The most distinctive residue of this site is a tryptophan set in a loop, its large aromatic side chain available to a binder. Around it the target offers a greasy helical patch of leucine and valines, several prolines, and acidic side chains that could attract positive charge. The target is a contact-dependent growth inhibition system immunity protein from Streptomycetaceae; such proteins protect bacteria from toxins delivered by neighboring cells. The binder is a nanobody of 113 residues.

Target sequence: MTPVPPVNRGRSPEELERDAWPDPPADATRLVTTVHALRRRPIGTLTVEDLRRLLGQQVGVPFVLPLALEILRRNPMAEGDLYEGDLLAAVLALPPEVWHASPHLAREARAVLAALPAPPPGRPPAVGAVGQRGLSSSRGPR
Starting nanobody: QVQLQESGGGLVQPGGSLRLSCAASGTTGRLNGMGWYRQAPGKERELVASINGGGDLNYAESVEGRFTISRDNVKNTLYLQMNSLKPEDTAMYYCRDLYRNSWGQGTQVTVSS

Folding the sequences together gives this model.
């Protein structure tokens, strides 16, 4: 499988966004400090846990989400540091405007969901509302 | 460089309500982590409420149940709804972008009869 990446994986989210943040303040939480550090690493070096953290904070999403979906296509239950499937959970928690802005990524996410042997527990995800059988596929994006 | 501008402060009687707004400009990115801070005369600046990129909320004990933080990512605006205001809530209120470490200039809230 040879994907055609949309971006140079030698570049960091900070470089790709063209948005340099000042260094974290002295009172930064561990979460803030971690996100700063991850934004400065080449996206090709980010682990499953790194991707989970950035997506959970909705940082670098246009550049990080394609990488996460590439991993999930091969292993939908990819696990960061929390539990089996925690990367998928972070992806599915992304809000509707993310999916509206990237219809091809929404199709990829729905394909991952369709390949699961059973639907994930809990509320239906925003991306699933558009294309999932058994979740309302007629409830399109706004 | 993100620029933050607060508004909505003023003089209000105890028990009253105010809604603070913080408009963000100068960035193309999302408001990933935002907070409201306040500083009363002679006191240190303190966190009042925050919302992270995932939507998790945090409130100071002194305001929980009375204040509500919210965010509109379409308008790039942060809000603080302040109900049941007490004289102890009198302070300069500041909006902060927690990731970009940018502060607004503040808006005064005065609770007095």
């Amino acid at each position: 499988m040879t994907p055609v990446p949309p971006v140079n994986r030698g570049r960091s989210p900070e470089e790709l966004e063209r948005d340099a943040w000042p260094d974290p303040p002295a009172d930064a939480t561990r979460l803030v400090t971690t996100v700063h550090a991850l934004r400065r690493r080449p996206i090709g070096t980010l682990t499953v846990e790194d991707l989970r953290r950035l997506l959970g904070q909705q940082v670098g999403v246009p550049f990080v989400l394609p990488l996460a979906l590439e991993i999930l296509r091969r292993n939908p239950m990819a696990e960061g540091d929390l539990y089996e499937g925690d990367l998928l959970a972070a992806v599915l928690a992304l809000p509707p405007e993310v999916w509206h802005a990237s219809p091809h990524l929404a199709r990829e996410a729905r394909a991952v969901l369709a390949a699961l042997p059973a639907p994930p527990p809990g509320r239906p995800p925003a991306v699933g509302a558009v294309g999932q059988r058994g979740l309302s596929s007629s409830r399109g994006p706004r | 460089q993100v620029q933050l501008q607060e508004s909505g402060g003023g003089l209000v009687q105890p028990g009253g309500s105010l809604r603070l707004s913080c408009a963000a400009s100068g960035t193309t990115g999302r408001l990933n982590g935002m907070g409201w801070y306040r500083q009363a005369p002679g006191k240190e600046r303190e966190l009042v409420a925050s919302i992270n990129g995932g939507g998790d909320l945090n409130y100071a004990e002194s305001v929980e149940g009375r204040f509500t933080i919210s965010r509109d990512n379409v308008k790039n605006t942060l809000y603080l709804q302040m109900n049941s205001l007490k004289p102890e809530d009198t302070a300069m209120y500041y909006c902060r972008d927690l990731y970009r470490n940018s502060w607004g200039q503040g808006t005064q809230v005065t609770v007095s009869s």

Numbering runs sequentially along each chain, so nanobody positions do not follow an antibody scheme. All structures and outcomes here were computed, not measured: a change in binding means that a structure prediction model rated the variant's interface differently.

The tryptophan is the target's W21. In the starting model, three CDR3 residues of the binder worked around it. Y99 packed on W21, V32 and V35, R100 packed on W21 and formed a salt bridge with D19, and N101 sat against P25. R96, also in CDR3, paired with D27. In CDR1, R30 bridged to E97 and hydrogen-bonded to Q58, while N32 lay by V59. In CDR2, N52 packed on Q57, and the backbones of G53 and G54 hydrogen-bonded along G56 to Q58. This design was the first parent.

Variant 1: Y99F

On the matter of Y99F, binding was predicted to be unaffected, and the parent stayed as it was. The binder's Y99, in CDR3, had packed on the target's W21, V32 and V35, with a side-chain hydrogen bond to Q57 and a backbone one to H36. F99 kept the packing and the backbone bond, and touched Q57 by packing alone. The mutation removed only a hydroxyl, so that group probably contributed little here.

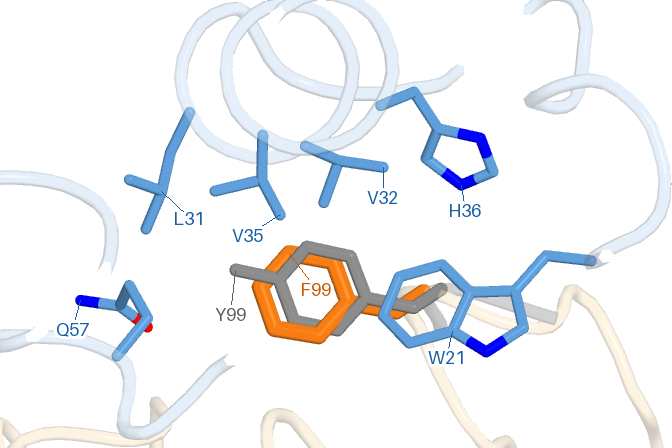
Y99F in close-up, with the old side chain in gray, the new one in orange, and the target's W21, V32, V35, H36 and Q57 among the residues in blue. In every panel, a dashed line is a polar contact in that particular model; the text follows the consensus of the predictions, so the two can differ.

Variant 2: L98F

On this prediction, L98F would make binding far weaker, and the parent was kept. The binder's L98, next to Y99 in CDR3, made only slight contact with the target's V32. With F98, the model no longer settled on a reliable placement of the nanobody, so there were no new contacts to interpret. The larger aromatic ring may have been too bulky for this position, though the contacts cannot confirm it.

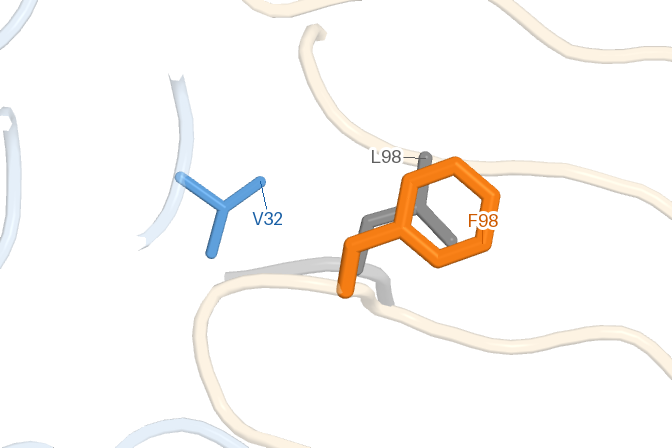
L98F laid onto the earlier design's pose, near the target's V32.

Variant 3: Y99N

Y99N was likely a severe setback for binding, as modelled, and the parent did not change. The tyrosine's ring had covered the target's W21, V32 and V35. N99 is smaller, polar and not aromatic, and the predicted complex lost any dependable arrangement. The likeliest reason is that asparagine could not replace the ring's hydrophobic packing on this patch.

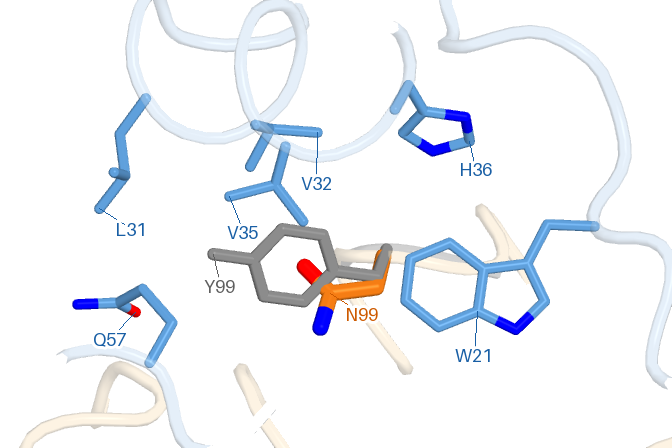
Y99N laid onto the earlier design's pose, with the target's W21, V32, V35, H36 and Q57 among the residues drawn.

Variant 4: N32L

Carrying N32L, the binder was, in relation to the parent, improved in predicted binding, and it became the new parent. In CDR1, the N32 side chain had hydrogen-bonded to the backbone of the target's Q57 and Q58 and packed on V59. L32 gave up those bonds and packed on W21 and Q58 instead. The gain suggests that a nonpolar side chain suited the ground beside W21 better than the polar one did, even at the cost of hydrogen bonds.

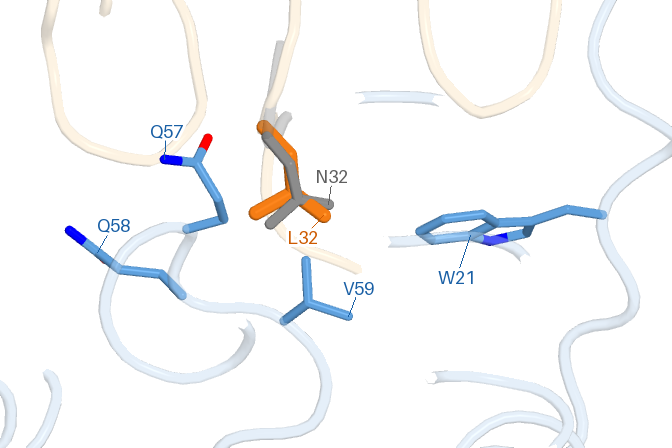
N32L in close-up, with the target's W21, Q57, Q58 and V59.

Variant 5: N101Y

On the matter of N101Y, predicted binding suffered badly, and the N32L design remained the parent. The binder's N101, late in CDR3, had packed on the target's P25, and Y101 still did. The whole pose shifted, however, and R96 lost its salt bridge with D27. Tyrosine's extra bulk was probably hard to fit here without moving the binder.

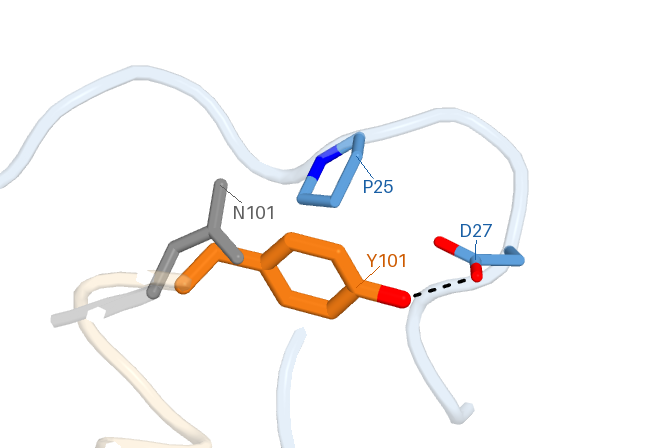
N101Y in close-up, with the target's P25 and D27.

Variant 6: G54A

On this prediction, G54A would make binding no different, so the parent was retained. In the parent's model, the backbone of the binder's G54, in CDR2, hydrogen-bonded to the target's R139. A54 instead formed a backbone-to-backbone hydrogen bond with G56, the partner G54 had in the starting model. Alanine adds only a methyl group, which this spot appeared to tolerate.

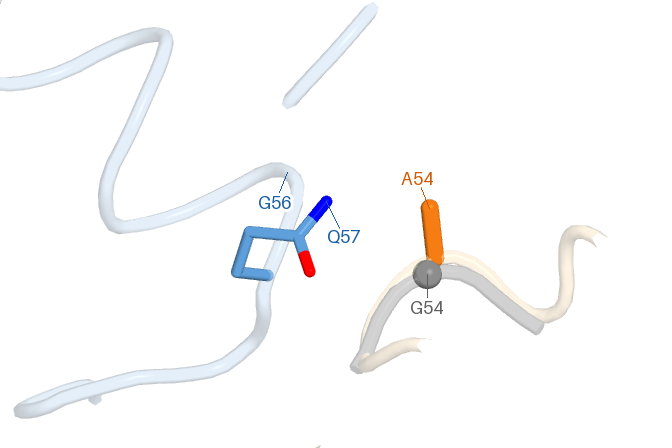
G54A in close-up, with the target's G56 and Q57.

Variant 7: G33F

G33F was likely an improvement in binding, by the model's estimate, and it was carried forward with N32L. The binder's G33, in CDR1, had no steady contact with the target. F33 packed on L31 and V32, two nonpolar residues of the helical patch. The benefit plausibly came from covering that greasy surface with an aromatic ring where there had been no side chain.

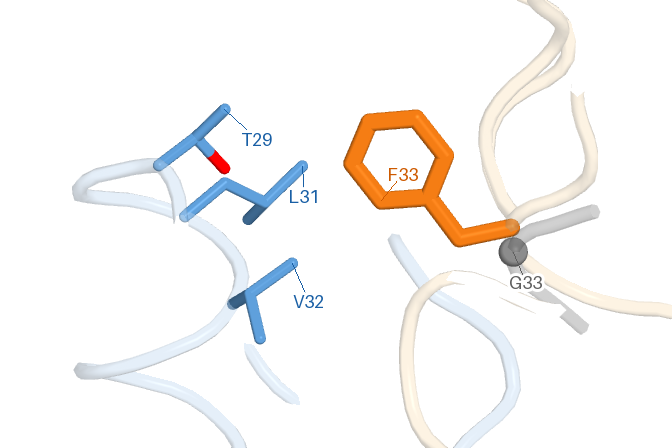
G33F in close-up, with the target's T29, L31 and V32.

Variant 8: Y99F, on the new parent

Carrying Y99F, the binder was, in relation to the parent, improved in predicted binding, and it became the new parent. This was the mutation from the first variant, now made alongside L32 and F33. Y99 had kept its packing on the target's W21, V32 and V35 and its hydrogen bond to Q57. F99 lost that bond, held the packing and the backbone bond to H36, and added contact with V59. A nonpolar ring seems to fit this largely hydrophobic pocket well, but the contacts do not show why the same change helped only in this background.

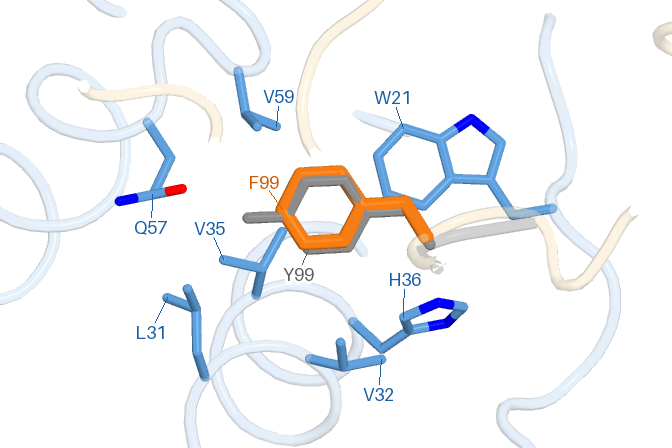
Y99F in the later background, with the target's W21, V32, V35, H36, Q57 and V59 among the residues drawn.

Variant 9: R100I

On the matter of R100I, predicted binding suffered, and the parent was unchanged. The binder's R100, in CDR3, had formed a salt bridge with the target's D19 while packing on W21. I100 still packed on W21 and reached P22, but it had no charge to offer D19. Losing that charge pairing probably outweighed the added nonpolar contact.

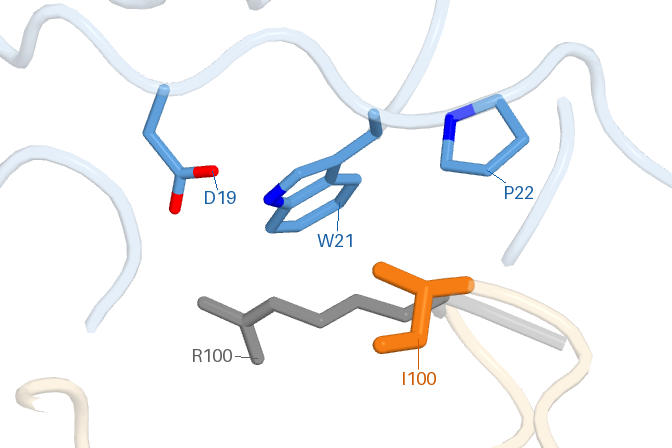
R100I in close-up, with the target's D19, W21 and P22.

Variant 10: G53V

On this prediction, G53V would make binding much weaker, and the parent was kept. The backbone of the binder's G53, in CDR2, had hydrogen-bonded to the target's Q57 and Q58. V53 packed on both residues, but those bonds disappeared. So did L32's packing on V59, N52's on Q57, and the backbone pairing of G54 with G56. A branched side chain probably took up room that this close backbone contact needed.

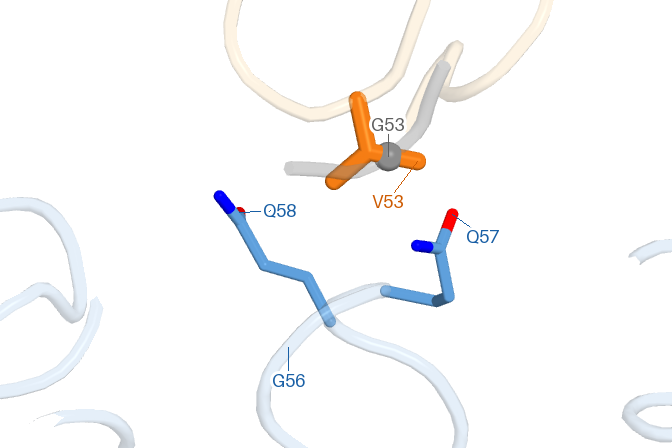
G53V in close-up, with the target's G56, Q57 and Q58.

Variant 11: L98M

L98M was likely a wash for binding, as predicted, and the parent stayed in place. The binder's L98 had grazed the target's V32, and M98 did the same. Methionine is also nonpolar and has a flexible chain without a ring, which may be why it was accepted.

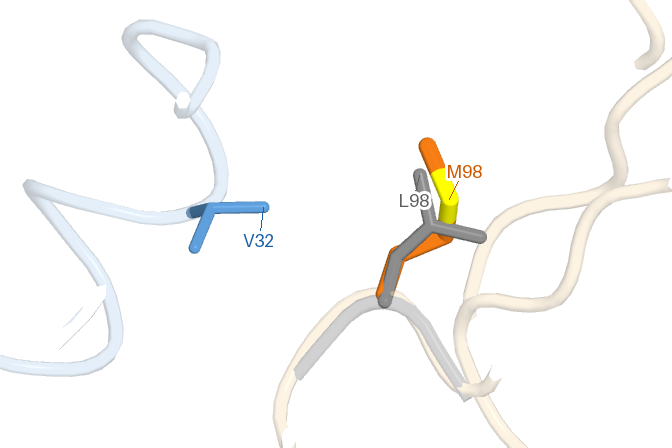
L98M in close-up, with the target's V32.

Variant 12: F33D

Carrying F33D, the binder was, in relation to the parent, badly impaired in predicted binding, and the mutation was not kept. The binder's F33 had packed on the target's L31 and V32; D33 made only marginal contact with them. R96 regained a salt bridge with D27, but this did not rescue the prediction. A charged side chain was probably a poor match for two nonpolar residues.

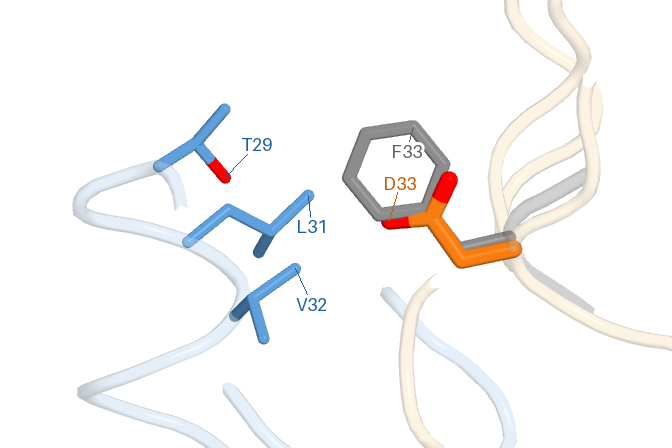
F33D in close-up, with the target's T29, L31 and V32.

Variant 13: G53W

On the matter of G53W, predicted binding suffered heavily, and the parent remained. W53 packed on the target's Q57, Q58 and P95, more surface than G53 had touched. Yet the G53 backbone bonds to Q57 and Q58 were gone, along with L32's packing on V59 and G54's backbone bond with G56. As with valine, the side chain was probably too large for a place where the backbones met.

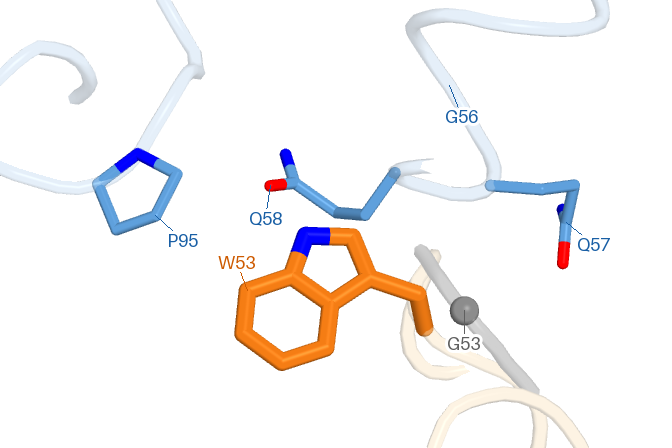
G53W in close-up, with the target's G56, Q57, Q58 and P95.

Variant 14: N101T

On this prediction, N101T would make binding no different, and the parent was kept. The binder's N101 had packed on the target's P25, and T101 packed there too. Threonine is another small, polar residue, so the exchange probably asked little of the interface.

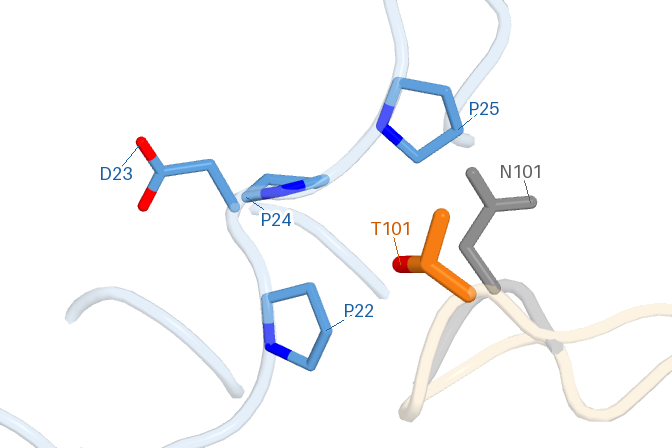
N101T in close-up, with the target's P22, D23, P24 and P25.

Variant 15: R100K

R100K was likely a wash for binding, in the model's view, and the parent again stood. K100 preserved both contacts of the binder's R100, the salt bridge with the target's D19 and the packing on W21. Lysine carries the same positive charge, which probably explains why the swap was tolerated.

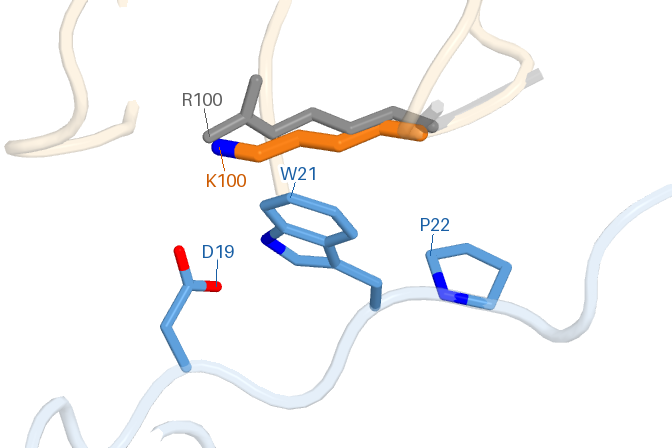
R100K in close-up, with the target's D19, W21 and P22.

The best design

The best design was the eighth variant, which combined N32L, G33F and Y99F. Its predicted binding was far better than that of the starting nanobody, and its modelled interface was confident.

Final nanobody: QVQLQESGGGLVQPGGSLRLSCAASGTTGRLLFMGWYRQAPGKERELVASINGGGDLNYAESVEGRFTISRDNVKNTLYLQMNSLKPEDTAMYYCRDLFRNSWGQGTQVTVSS

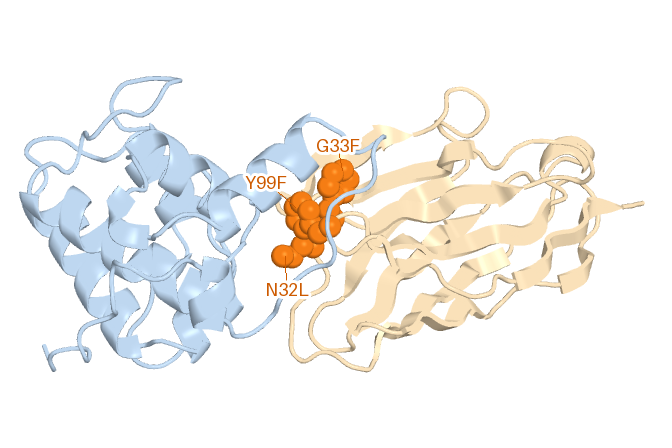
The whole final complex, with the target in pale blue, the binder in pale orange, and the side chains that differ from the start as orange spheres.

What this target wants from a binder

The predictions favored a nonpolar core facing the target's W21, L31, V32, V35 and V59. At position 99 they favored an aromatic ring: tyrosine served, phenylalanine did better once L32 and F33 were present, and asparagine failed in the starting background. At position 33, phenylalanine was favored over glycine, and aspartate should be avoided. At position 32, leucine was favored over asparagine, though no other residue was tried.

Around that core, position 100 needs positive charge to meet D19; arginine and lysine looked interchangeable, while isoleucine cost binding. Position 53 is best left as glycine, since both larger side chains coincided with the loss of its backbone bonds to Q57 and Q58. Position 54 tolerated alanine, but nothing larger was tested. Position 101 accepted asparagine or threonine against P25, and tyrosine should be avoided. Position 98 accepted leucine or methionine but not phenylalanine, so an aromatic ring that helps at 99 should not be assumed to help next door.